Student: The target is the PRC barrel domain of ribosome maturation factor RimM from Rhodopseudomonas palustris: EGEYYHADLIGLAAVTAAGEPLGKVAAIHNFGAGDIIEIAPPSGPTLLLPFTNAVVPTVDLEGGRVVIEMPGEI

The starting antibody Fv, numbered sequentially along each chain, is: VH: QVQLVQSGAEVKKPGSSVKVSCKASGGTDDFYETSWVRQAPGQGLEYLGYIIAALDEIRYNQKFKGRVTITADKSTSTAYMELSSLRSEDTAVYYCARSKGLYIYASPAAYWGQGTMVTVSS VL: DVVMTQSPLSLPVTLGQPASISCRSSQSLLDSNGNNYLYWFQQRPGQSPRRLIYKASNLDSGVPDRFSGSGSGTDFTLKISRVEAEDVGVYYCMQVYEYPYTFGQGTKLEIK

A model of the two together, with the target as the first chain:
């Protein structure tokens, strides 16, 4: 109904709008202020990003990926 | 603007423990990383560890893992660092530092506390 | 642990002249997404450190634009285009690519 459960997102590929790989979804964290999507790149530190429509405009379970619009540092 | 206020200076005997507090104020998000760094007199900076309280994620520099305990109280926006089995070489200023916003990968140590001098002497 | 090496360790500079500080890491700080996990801090005499640069080249808010960071992989540079009296202090690079995070030894900038 919400199109997916958070557990269904774990392990999906995370890509940019141009299709370039960023990493894989490692976790979804729930906070009172909102949700955080955790992406593990092939190398380097984990990315912790707001799980919002602006940052994650597309969740494609059938294609095995999420699309990420990288926000600037705030 | 985030402000970090640390507890006051301490004089300790070898073998004892010290617990330093770091209270954040001013428009804080629930999701942030609090780091601990120390600086011995006349020396450089040395990283001790961090906590992300919202994720219950804690990491220690292995050099100190057996002696450092990092905790947080989210209800008071306060982080703590406890160093046990104190030795004279633990004499240093201890700083807390906090990430900015939700981007831990991009923003560690954006805000710093005023420092807490811990002196270990016999 | 990643070893961070700064040069020079002491940097006397004439007011109004440029300054350049080198930081070298024992391993690449570049991730698969093109980010360099290298940060620069300033510590004025008697004060806490203050972050100047994040991710090698991004100026922190409130930091004068006479400061800039450059470099990638293992070699990084902090530049001050025109040194002012308030720039006196010790400058540190820090890597956050691999835990534990580590600092360079510091570069003491002073006015000659």
């Amino acid at each position: 109904e919400g199109e997916y459960y958070h557990a269904d997102l774990i392990g999906l590929a995370a890509v940019t709008a141009a299709g370039e790989p960023l990493g894989k979804v490692a976790a979804i964290h729930n906070f009172g202020a909102g949700d955080i999507i955790e992406i593990a790149p092939p190398s380097g530190p984990t990315l912790l990003l707001p799980f919002t429509n602006a940052v994650v405009p597309t969740v494609d379970l059938e294609g095995g990926r999420v699309v990420i619009e990288m926000p600037g540092e705030i | 603007q985030v402000q970090l206020v640390q507890s006051g200076a301490e004089v300790k005997k070898p073998g004892s423990s010290v617990k330093v507090s770091c209270k954040a104020s001013g428009g804080t998000d629930d999701f942030y990383e609090t780091s601990w760094v120390r600086q011995a007199p006349g020396q450089g900076l040395e990283y001790l560890g961090y906590i992300i309280a919202a994720l219950d994620e804690i990491r220690y520099n292995q050099k100190f893992k057996g002696r450092v305990t990092i905790t947080a109280d989210k209800s008071t926006s306060t982080a703590y660092m406890e160093l046990s089995s104190l030795r004279s070489e633990d004499t240093a200023v201890y700083y807390c530092a906090r990430s900015k916003g939700l981007y831990i990968y991009a923003s560690p140590a954006a805000y710093w506390g005023q420092g807490t001098m811990v002196t270990v002497s016999s | 642990d990643v070893v961070m090496t700064q040069s020079p360790l002491s940097l006397p500079v004439t007011l109004g002249q440029p300054a350049s500080i080198s930081c070298r890491s024992s391993q690449s700080l570049l991730d698969s997404n093109g980010n360099n996990y290298l940060y620069w801090f300033q510590q004025r005499p008697g004060q806490s450190p203050r972050r100047l640069i994040y991710k090698a080249s991004n100026l922190d808010s409130g930091v004068p634009d006479r400061f800039s960071g450059s470099g990638s992989g293992t070699d990084f540079t902090l530049k001050i285009s025109r040194v002012e009296a308030e720039d006196v202090g010790v400058y540190y690079c820090m890597q956050v690519y691999e835990y534990p995070y580590t600092f360079g030894q510091g570069t003491k900038l002073e006015i000659k």

Where do they meet?

Tutor: The heavy chain covers a largely hydrophobic patch around target F31, L48, L49 and P50, while the light chain meets the target loop from P42 to P45. All structures and outcomes here are predictions, with no affinity measurements behind them.

Student: What happens with heavy-chain E to R at position 57 and L to F at 102, plus light-chain Y to F at 97?

Tutor: Originally, E57 has no stable contact, L102 touches target P50, and Y97 rests on target G44 and P45, hydrogen-bonding to the G44 backbone. The variant ranks better and becomes the incumbent, the design that subsequent mutations build on. R57 forms a salt bridge with target E38, and both phenylalanines preserve the packing, though the hydrogen bond goes. Charge pairing plausibly helps, but no mutation is isolated.

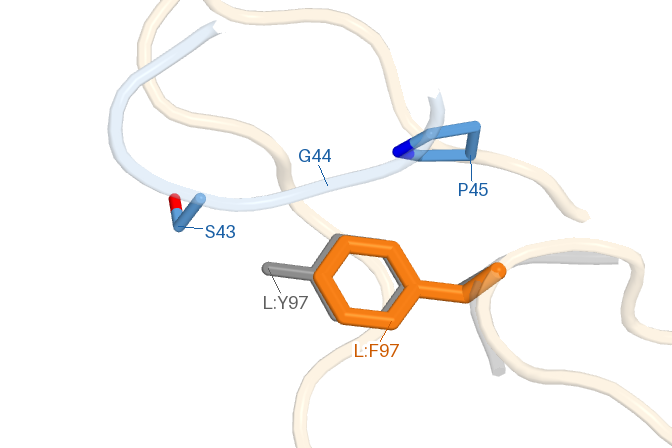
Light-chain Y to F at position 97 beside target S43, G44 and P45, with the old side chain gray, the new orange and the target blue. Throughout, dashed lines are the polar contacts of just the one model drawn; the text counts only contacts that most of the models share.

Student: How about heavy-chain R to H at position 57 and Y to N at 105, with light-chain Y to F at 54?

Tutor: R57 pairs with target E38, Y105 touches target L47 and M70, and Y54 meets target E73. This is a predicted loss. The pose shifts, N105 meets target P45, and F54 adds target I74. H57 loses the salt bridge, which may contribute.

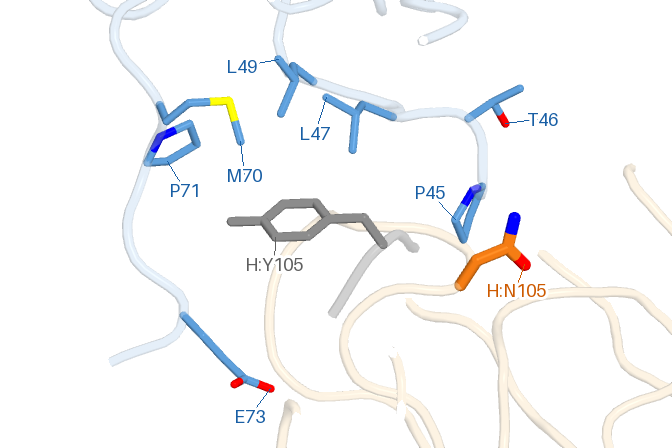
Heavy-chain Y to N at position 105 near target P45, L47 and M70.

Student: And heavy-chain R to H at position 57, with light-chain N to Y at 33 and Y to H at 54?

Tutor: R57 and Y54 have those same partners, while N33 touches target L22 and hydrogen-bonds to its backbone. The variant ranks far worse. No reliable pose emerges, so contacts cannot explain why.

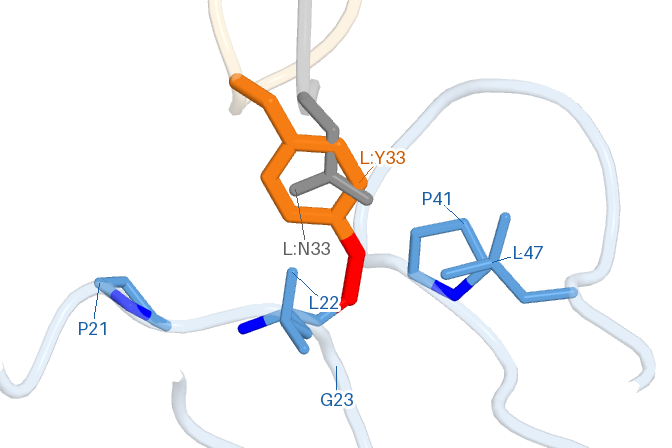
Light-chain N to Y at position 33 near target P21, L22 and G23.

Student: What does light-chain S to Q at position 32 do alone?

Tutor: This CDR-L1 serine touches target P42 and hydrogen-bonds with target S43. Replacing it is predicted to be damaging. Glutamine bonds to the target P21 backbone instead, the pose moves, and light-chain N33 loses its hydrogen bond. Serine's shortness probably lets the loops sit close.

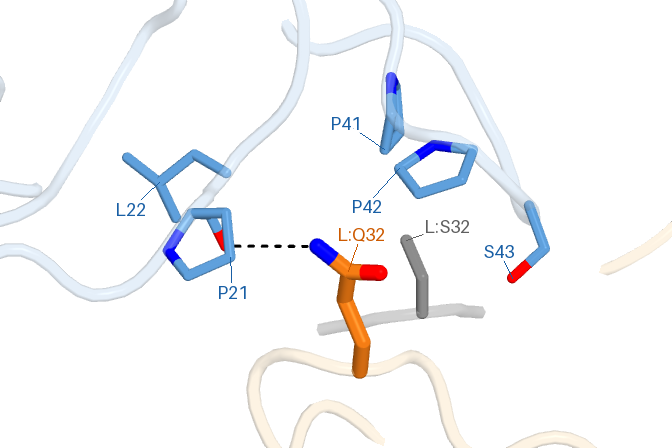
Light-chain S to Q at position 32 near target P21, P42 and S43.

Student: What about heavy-chain Y to W at position 105 and A to N at 106, with light-chain F to R at 97?

Tutor: Y105 lies against target L47 and M70, A106 has no lasting partner, and F97 covers target G44 and P45. The combination ranks worse, and its pose is uncertain. Arginine may suit that nonpolar turn poorly, but this is conjecture.

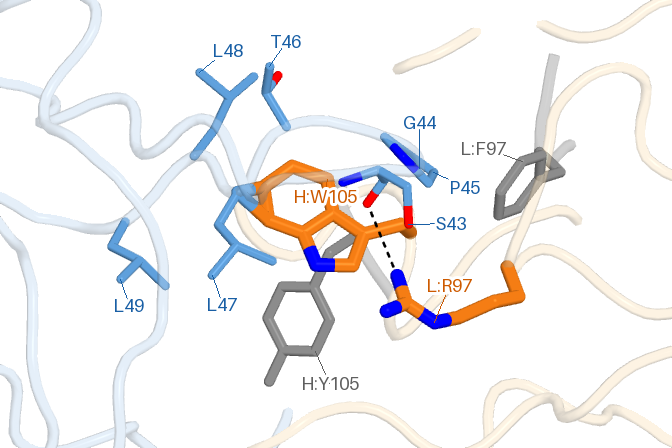
Heavy-chain Y to W at position 105 and light-chain F to R at 97, along target S43 to L49.

Student: And heavy-chain A to I at position 54, R to I at 57 and A to L at 106?

Tutor: A54 touches target F31, R57 pairs with target E38, and A106 is unengaged. The result is a predicted loss. In a shifted pose, I54 still meets target F31, while I57 and L106 find no steady partner. The missing salt bridge is again a suspect.

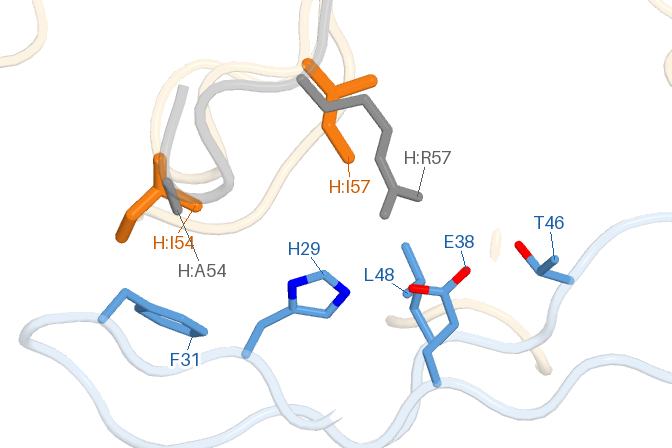
Heavy-chain R to I at position 57 and A to I at 54, near target H29, F31 and E38.

Student: What about just heavy-chain A to F at position 54?

Tutor: The alanine sits in CDR-H2 against target F31. Phenylalanine is predicted to be tolerated, so the incumbent stays. It touches the same residue, suggesting that extra bulk adds little.

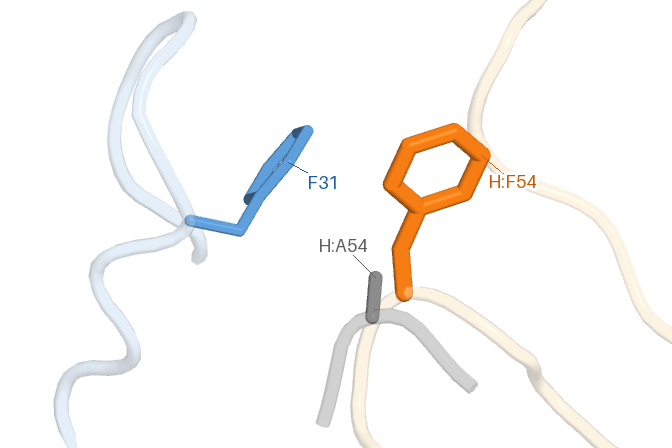
Heavy-chain A to F at position 54 beside target F31.

Student: And heavy-chain F to D at position 31, A to V at 54 and L to I at 55?

Tutor: Heavy-chain F31 touches target F31, I36 and L48; A54 meets target F31; L55 meets target H29 and L48. The ranking hardly moves, and nothing is kept. V54 and I55 retain those contacts. D31 disengages, but heavy-chain Y103 reaches target F31 and I36, perhaps compensating.

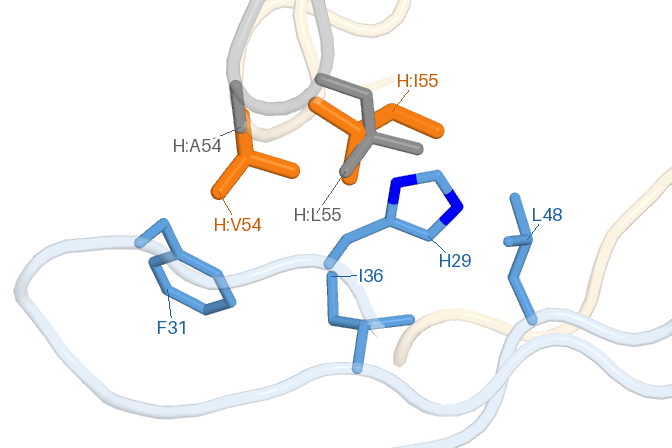
Heavy-chain L to I at position 55 and A to V at 54, near target H29, F31, I36 and L48.

Student: What about heavy-chain A to V at position 54, L to I at 55 and I to Y at 104?

Tutor: A54 and L55 start as before, and I104 only grazes target L48. A predicted gain makes this the incumbent. V54 keeps target F31, I55 keeps target H29, and Y104 spreads across target L49, P50, P71 and I74. Its broad ring plausibly suits this hydrophobic surface, although it is not tested alone.

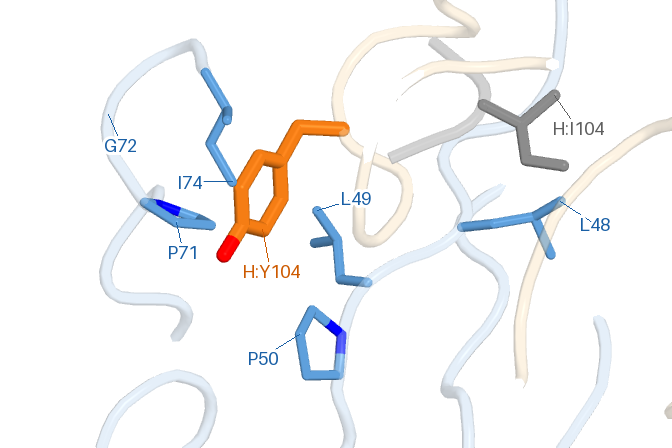
Heavy-chain I to Y at position 104 near target L49, P50, P71 and I74, with the old binder overlaid on the new pose.

Student: How does heavy-chain F to D at position 31 fare by itself?

Tutor: This CDR-H1 ring still touches target F31, I36 and L48. The mutation is predicted to be tolerated, but is not kept. Aspartate only brushes target F31, and the pose shifts. Heavy-chain Y103 again covers target F31 and I36, which may make the original ring dispensable.

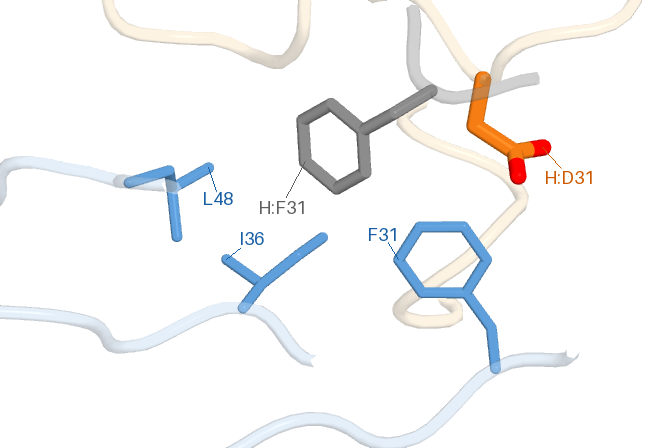
Heavy-chain F to D at position 31 near target F31, I36 and L48.

Student: And heavy-chain G to I at position 101 and P to G at 108, with light-chain Y to F at 37?

Tutor: G101 and P108 lack stable contacts, while Y37 rests on target P45. The set is predicted to be advantageous and is carried forward. F37 keeps its contact and G108 stays unengaged. Heavy-chain I101 and F102 now press against target L48, and heavy-chain Y103 bonds to it backbone to backbone. Added hydrophobic surface and altered flexibility may seat CDR-H3 better.

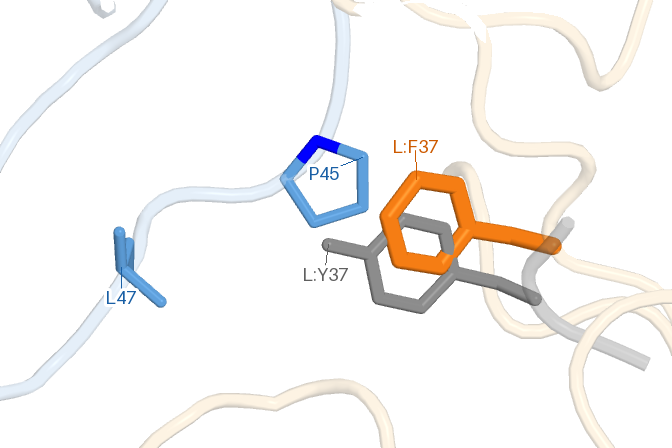
Light-chain Y to F at position 37 near target P45 and L47.

Student: What about heavy-chain D to F at position 29 and S to G at 107, with light-chain L to V at 29?

Tutor: None steadily touches the target in the incumbent. The variant ranks about the same and is set aside. The replacements also remain unengaged, which probably explains it.

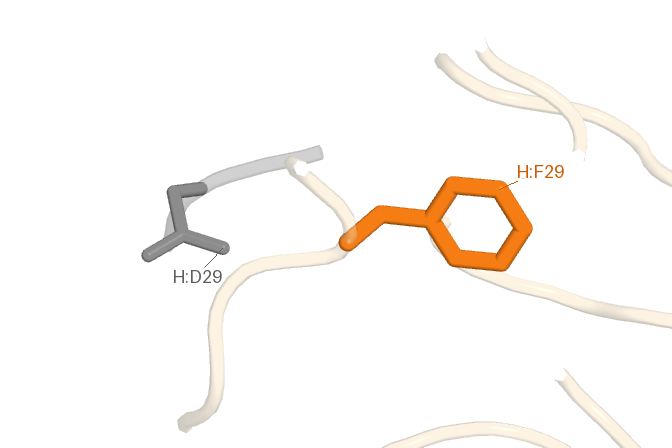
Heavy-chain D to F at position 29, with the old binder overlaid on the new pose and no target residue nearby.

Student: And heavy-chain T to S at position 28, Y to G at 105 and A to L at 109?

Tutor: Only Y105 has stable contacts, now with target E73 and I74. Little change is predicted, so the incumbent stands. G105 forms a backbone hydrogen bond with target T46, and heavy-chain Y103 bonds to the backbone of target P71 and G72, possibly offsetting the lost ring.

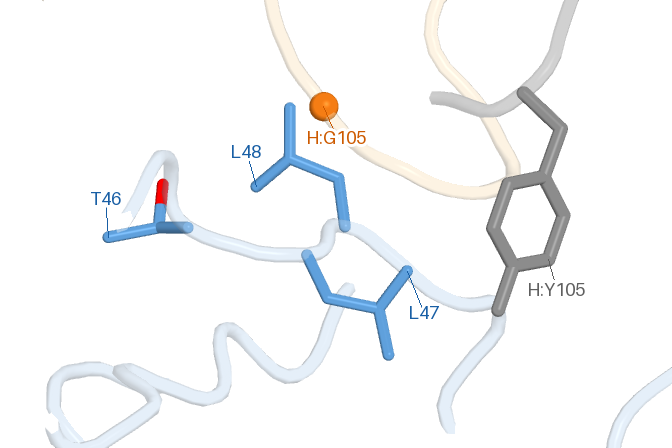
Heavy-chain Y to G at position 105 near target T46, L47 and L48, with the old binder overlaid on the new pose.

Student: What does heavy-chain A to L at position 109 do alone?

Tutor: The alanine has no steady target partner. This variant ranks better and becomes the incumbent. Leucine has none either, though heavy-chain Y104 gains target M70. Direct contacts do not explain the gain. Leucine might support the loop's shape, a benefit the previous variant's other mutations may have masked.

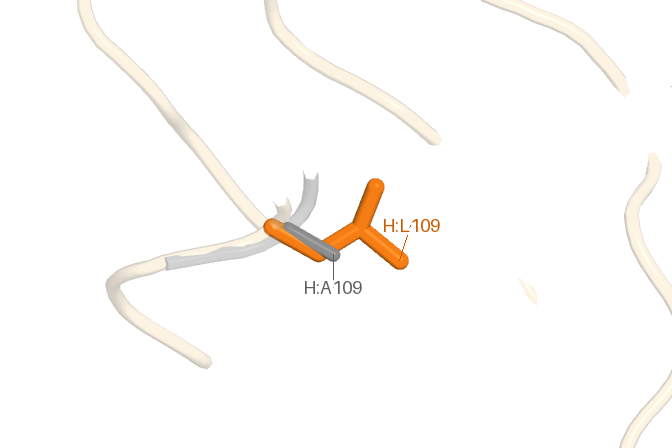
Heavy-chain A to L at position 109, with no target residue nearby.

Student: Which design is best overall?

Tutor: This incumbent, which has a confidently predicted interface and ranks far better than the start: VH: QVQLVQSGAEVKKPGSSVKVSCKASGGTDDFYETSWVRQAPGQGLEYLGYIIAVIDRIRYNQKFKGRVTITADKSTSTAYMELSSLRSEDTAVYYCARSKIFYYYASGLAYWGQGTMVTVSS VL: DVVMTQSPLSLPVTLGQPASISCRSSQSLLDSNGNNFLYWFQQRPGQSPRRLIYKASNLDSGVPDRFSGSGSGTDFTLKISRVEAEDVGVYYCMQVFEYPYTFGQGTKLEIK

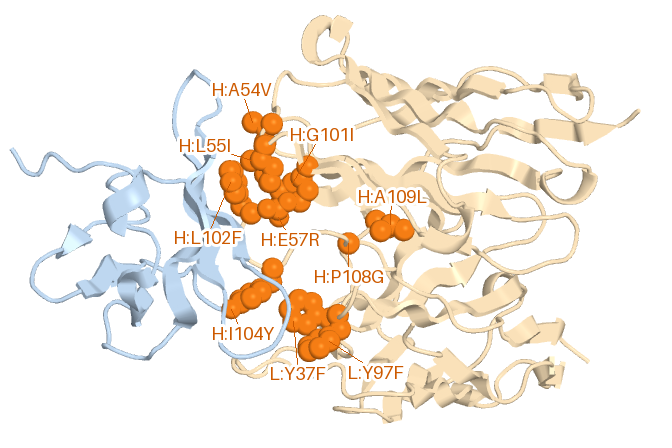
The final complex, with the target pale blue, the binder pale orange and side chains that differ from the start as orange spheres.

Student: So what does this target want from a binder?

Tutor: The predictions favor a hydrophobic, aromatic CDR-H3, with heavy-chain I101, F102, Y103 and Y104 over target L47 to P50 and M70, a backbone bond to target L48, and heavy-chain L109 apparently helping indirectly. They also favor positively charged heavy-chain R57 opposite target E38, and nonpolar heavy-chain residues 54 and 55 near target F31 and H29.

Small, polar light-chain S32 and N33 supply hydrogen bonds to target S43 and L22, while aromatic light-chain F37 and F97 cover target P45. Heavy-chain positions 31 and 54 look permissive. Avoid glutamine at light-chain 32, and be wary of replacing heavy-chain R57, enlarging light-chain N33 or charging light-chain 97, although those predicted losses come only from combined mutations.